Mutating a nanobody against a Pseudomonas helix-turn-helix protein

The target, a helix-turn-helix protein from Pseudomonas: MESADEELRKALGVVLKEARLRQNLSILELAQRVSGRTYLSALERGEKMPTIGKVDEISRELGLHPLTLLTLTYLHFEGNTPEDMMTRIKTDLEAFGV

The starting nanobody: QLQLVESGGGLVQAGGSMRLSCAASGSYPYGLTGWHRQAPGKQRELVAAIGARNTRYDDSVKGRFTISRDNTKNTVYLQMNSLKVEDTAVYYCARLVGVFTNSFYWGQGTQVTVSS

The site is mostly helical. One stretch of the target runs from Glu7 to Arg22, and another leads from Leu72 through Glu78 into a loop at Gly79 to Thr81. The nanobody's CDR3 loop lies against target Glu18, Leu72 and His76, its CDR2 follows Phe77 to Thr81, and its CDR1 reaches Glu2, Val14 and Gly79. Numbering is sequential along each chain and follows no antibody scheme.

All structures and binding effects here are computed, not measured. Each mutant is made from, and compared with, the best nanobody so far, called the working design.

The first mutant, T101E, replaces a CDR3 threonine that grazes target Glu18 and Arg22. The predicted effect is negative. No reliable pose emerges, though a carboxylate placed near Glu18 could plausibly be repelled.

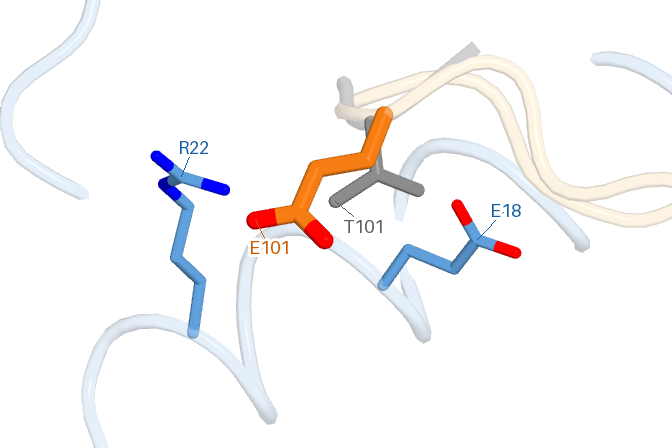
T101E beside target Glu18 and Arg22, with the old side chain in gray, the new one in orange and target residues in blue. These views use one predicted model apiece and draw its polar contacts as dashes; the text goes by what most predictions agree on, which may be fewer bonds.

Y28W/Y30F exchanges two CDR1 aromatics, Tyr28 lying against target Val14 and Tyr30 against Glu2. The pair is predicted to diminish binding. The complex is too uncertain to show whether the larger ring or the loss of either hydroxyl matters.

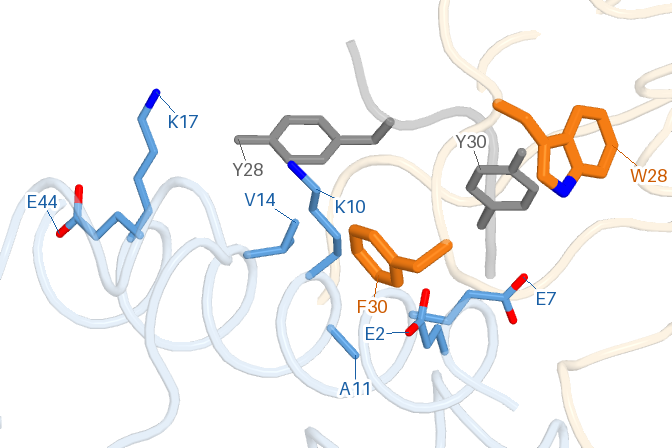
Y28W and Y30F among target residues including Glu2, Glu7, Lys10 and Val14.

R53K/V99L alters two loops. In CDR2, Arg53 rests on target Phe77 and forms a salt bridge with Glu78; in CDR3, Val99 touches Leu72 and His76 and hydrogen-bonds to Glu18 through its backbone. Predicted binding falls. There is no dependable structure, and either the lost guanidinium group or the longer hydrophobic side chain could be responsible.

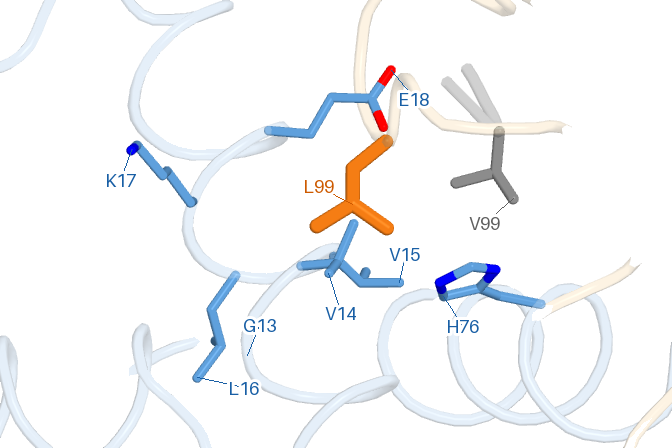
V99L near target Val14, Val15, Glu18 and His76, with the mutant laid onto the earlier design's pose.

Y28L changes only the CDR1 tyrosine that meets target Val14. Its predicted effect is negative. The leucine cannot be placed with confidence, but the result suggests that hydrophobicity alone does not replace what tyrosine offers.

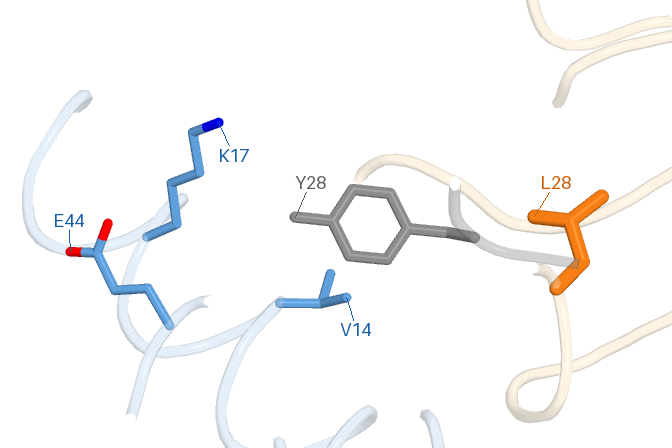
Y28L near target Val14, Lys17 and Glu44, superimposed on the earlier design's pose.

F100L removes a CDR3 ring that contacts target Glu18, Ala19, Arg22, Leu64 and Leu72. Predicted binding is essentially unchanged, and the starting sequence remains the working design. Leucine keeps the backbone hydrogen bond to Glu18 and the packing against Glu18, Ala19 and Leu72, while nanobody Asn54 gains a bond to the Glu78 backbone. The ring's extra reach seems dispensable.

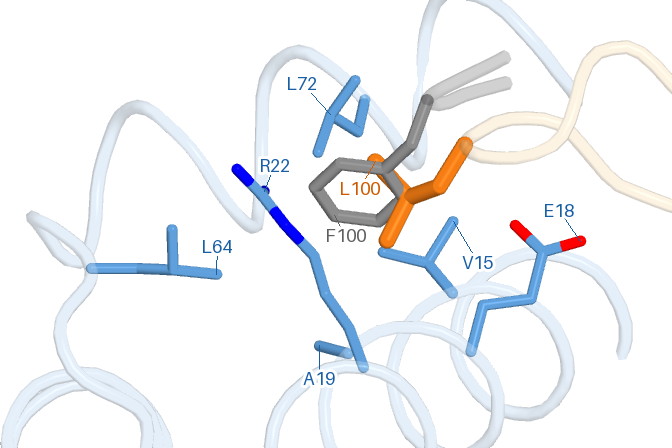
F100L amid target Val15, Glu18, Ala19, Arg22, Leu64 and Leu72.

V97Y enlarges a CDR3 residue that only brushes target Glu18. It is predicted to diminish binding. With no trustworthy pose, one can only suppose that a rigid ring is hard to accommodate here.

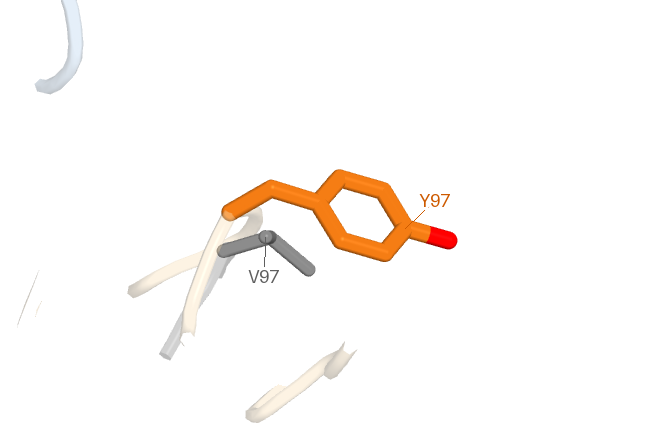
V97Y, with no target residue close enough to be drawn.

R56S shortens the CDR2 arginine that leans on target Thr81. The effect on predicted binding is negative. The mutant's placement is unresolved, but serine is probably too short to reach the target loop as arginine does.

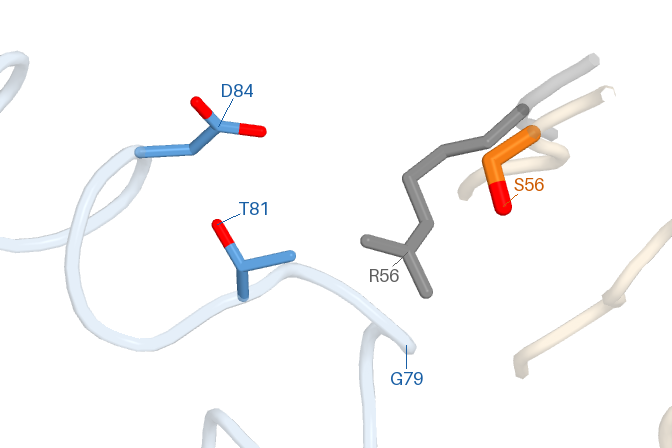
R56S beside target Gly79, Thr81 and Asp84.

L32W/F100I changes CDR1 Leu32, which touches target Gly79, together with Phe100 on the patch around target Ala19 and Leu72. The predicted effect is strongly positive, and this mutant becomes the working design. Trp32 covers Glu78 as well as Gly79, while Ile100 makes the same contacts as leucine did. Nanobody Leu96 now meets target His76, and Thr101 gains hydrogen bonds to Glu18, although Tyr30 leaves Glu2. The broad indole may supply useful surface, and the branched isoleucine may settle CDR3, but this mutant cannot separate their contributions.

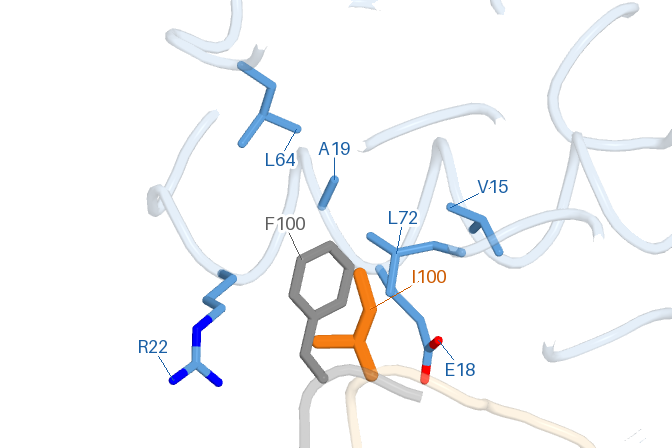
F100I amid target Val15, Glu18, Ala19, Arg22, Leu64 and Leu72.

R53W/I100Y puts large aromatics in place of Arg53, which lies on target Phe77, and Ile100, which contacts Glu18, Ala19 and Leu72. Predicted binding drops sharply. No credible complex is available to show which mutation is at fault.

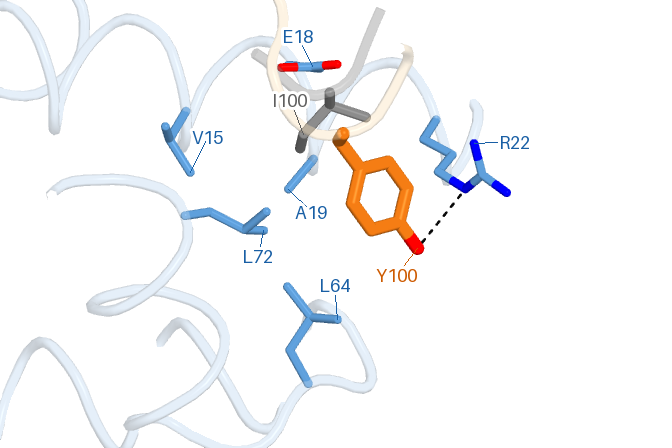
I100Y from R53W/I100Y, near target Glu18, Ala19, Arg22 and Leu72.

A52K/I100Y pairs the same tyrosine with a lysine at CDR2 Ala52, another neighbor of target Phe77. The predicted effect is strongly negative, and the pose is again uncertain. Tyr100 is the shared suspect, since its hydroxyl may suit a largely nonpolar patch poorly, but both CDR2 mutations could be harmful in their own right.

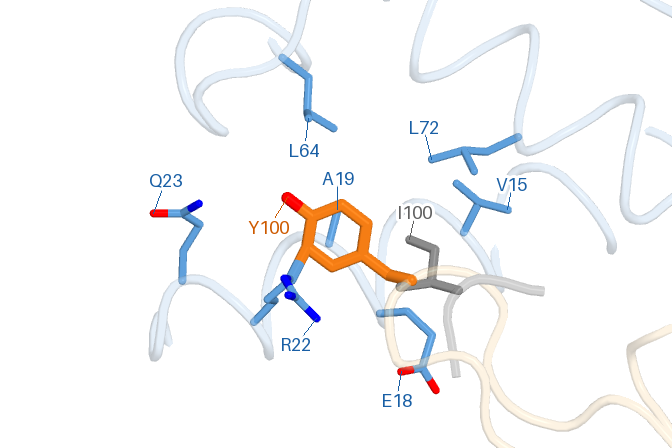
I100Y from A52K/I100Y, near target Glu18, Ala19, Arg22, Gln23 and Leu72.

V97M returns to the CDR3 valine, now in glancing contact with target Val14 and His76. The mutation is predicted to boost binding and is carried forward. Met97 itself only skims Val14, Glu18 and His76. Elsewhere, nanobody Ala52 gains contact with Ala4 and Arg56 bonds to the Gly79 backbone, while Thr101 loses its backbone bond to Glu18. A flexible chain may fit where tyrosine's ring does not, though the local contacts do little to explain the gain.

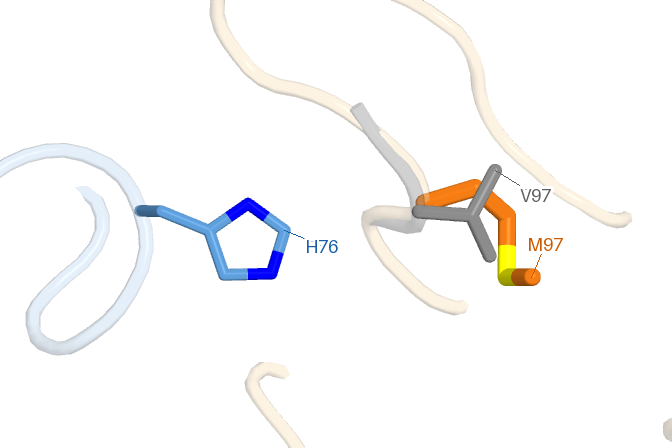
V97M beside target His76.

Y30G strips the side chain from CDR1 Tyr30, which at this stage rests on target Glu7. The predicted effect is positive, so Gly30 joins the working design. The glycine makes only faint contacts, but its neighbors Pro29 and Gly31 both gain hydrogen bonds from their backbones to target His76. Nanobody Tyr28 shifts from Lys10 to Glu2, and Ala52 leaves Ala4. Glycine's small size and torsional freedom probably let the CDR1 main chain settle against the target.

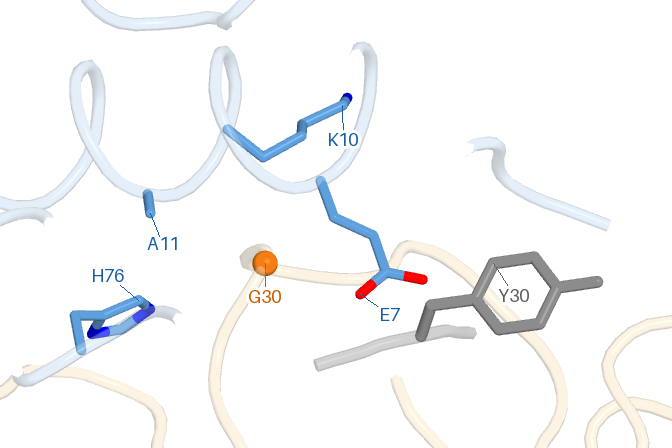
Y30G near target Glu7, Lys10, Ala11 and His76, with the old binder laid onto the new pose.

N54K/V99H replaces CDR2 Asn54, which hydrogen-bonds to target Asn80 and the Glu78 backbone, and Val99, which now sits against Leu72, Leu75 and His76. Together they are predicted to diminish binding greatly. The new contacts cannot be assigned reliably. Lysine cannot reproduce an amide's bonding pattern, and histidine is bulky and polar for a leucine-lined surface, so either may contribute.

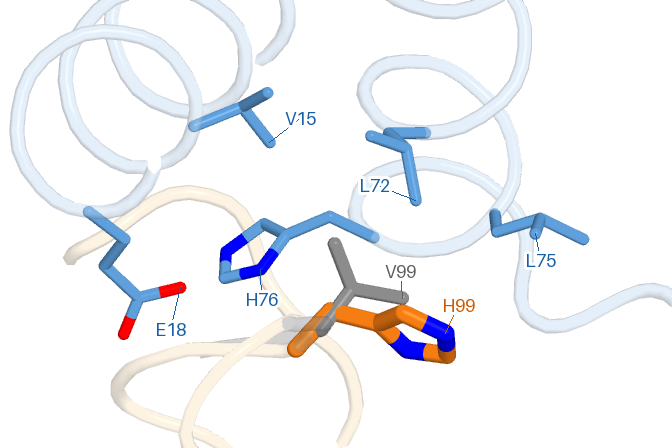
V99H among target Val15, Glu18, Leu72, Leu75 and His76.

P29S/G31I changes the two CDR1 residues flanking Gly30, both bonded through their backbones to target His76. The result is a large predicted loss. Ser29 makes only light contacts, and Ile31 meets Glu7. Nanobody Trp32 loses the hydrogen bonds it makes to the Leu75 and His76 backbones in the working design, gaining one to Gly79. Losing proline's rigidity or adding bulk at position 31 may unseat the loop.

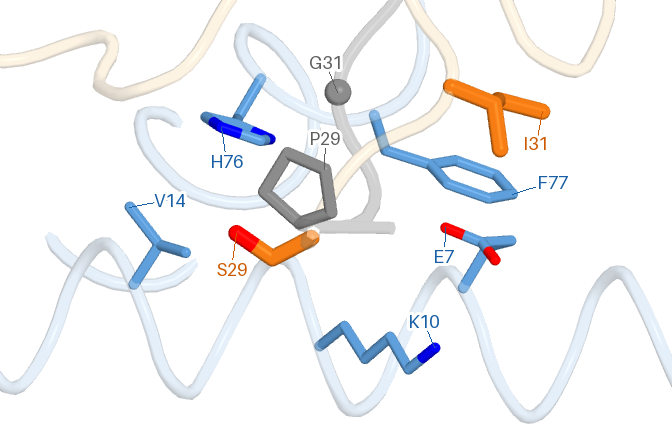
P29S and G31I near target Glu7, Lys10, Val14, His76 and Phe77.

G51N adds a side chain to a CDR2 glycine that scarcely reaches target Phe77 and Glu78. Its predicted effect is strongly negative. Asn51 does bond to the Phe77 backbone, but nanobody Trp32 trades its bonds to Leu75 and His76 for others to Phe77 and Glu78, and no longer packs against His76. The added amide appears to displace the tryptophan from a better position.

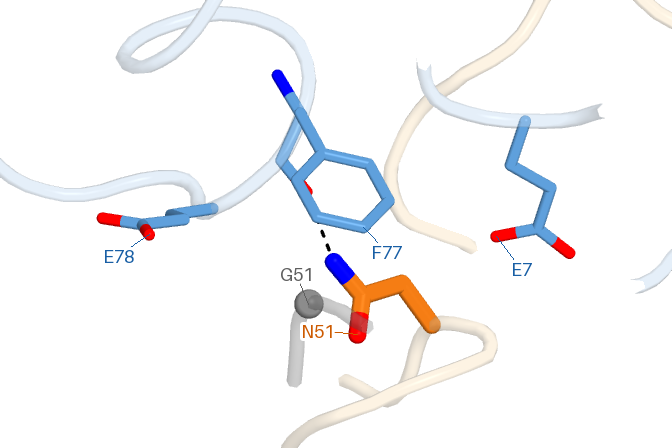
G51N beside target Glu7, Phe77 and Glu78.

W32I replaces the tryptophan itself, which spans target His76, Glu78 and Gly79 and bonds to the Leu75 and His76 backbones. It is predicted to diminish binding. Isoleucine still touches His76 and Gly79 but makes neither bond. Nanobody Pro29 and Gly31 also lose their bonds to His76, although Gly30 gains one. The indole's breadth and its NH donor, both absent from isoleucine and leucine, probably suit this helix end.

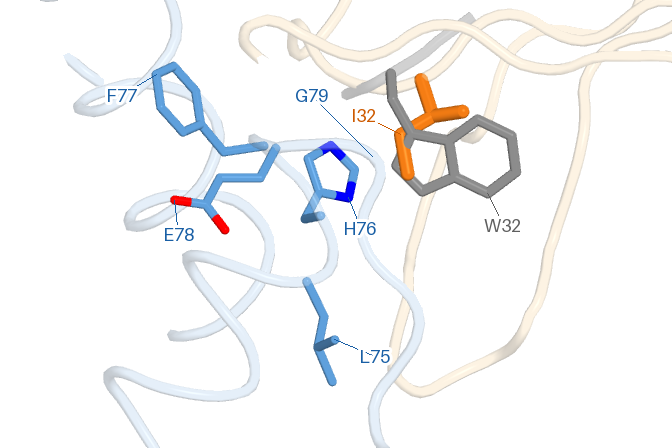
W32I against target Leu75, His76, Phe77, Glu78 and Gly79.

G31T changes Gly31 alone, whose backbone bonds to target His76. Predicted binding falls steeply. Thr31 contacts Glu7 and bonds to the Phe77 backbone, yet its bond to His76 is gone, and nanobody Trp32 again loses its bonds to Leu75 and His76. The resemblance to P29S/G31I suggests that a branched side chain here, polar or not, disturbs the fit of CDR1.

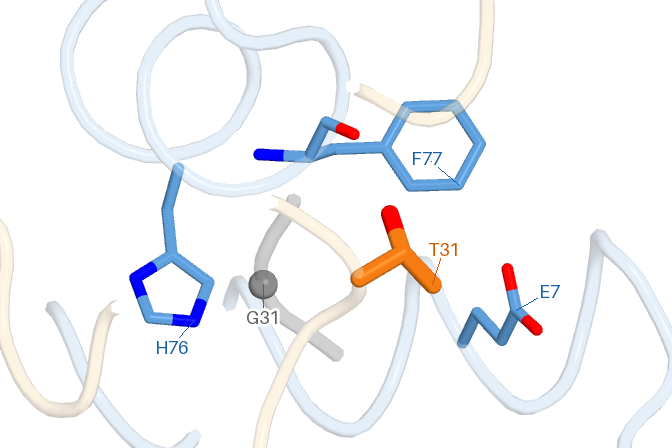
G31T beside target Glu7, His76 and Phe77.

The best design of the series carries Y30G/L32W/V97M/F100I. It has a confidently modelled interface and is predicted to bind far better than the starting nanobody.

Its sequence: QLQLVESGGGLVQAGGSMRLSCAASGSYPGGWTGWHRQAPGKQRELVAAIGARNTRYDDSVKGRFTISRDNTKNTVYLQMNSLKVEDTAVYYCARLMGVITNSFYWGQGTQVTVSS

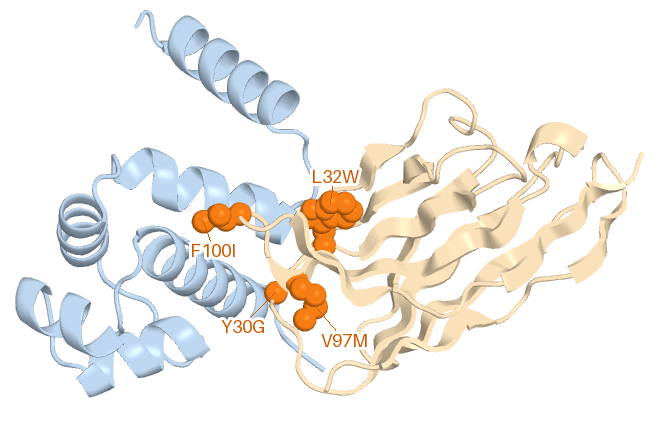
The whole final complex, with the target in pale blue, the nanobody in pale orange and side chains that differ from the start as orange spheres.

The predictions favor a binder that fits closely around the helix end at target Leu75 to Gly79. In CDR1, this means tryptophan at position 32 and glycines at 30 and 31, with the main chain bonding to target His76, and tyrosine retained at 28. CDR2 does best with Gly51 and Ala52 kept small, Arg53 paired with target Glu78, and Asn54 and Arg56 bonding to the target backbone, although positions 52 to 54 are varied only in double mutants.

In CDR3, the predictions favor flexible methionine at 97 and compact hydrophobic residues at 99 and 100, which pack against target Leu72 while their backbones bond to Glu18. A neutral threonine at 101 supplies another bond to that glutamate. They disfavor an acid at 101, tyrosine at 97 and possibly at 100, and a short side chain at 56. Among single mutations, the costliest add bulk at 31 or 51, where a new hydrogen bond comes at the expense of those that seat Trp32 on the target.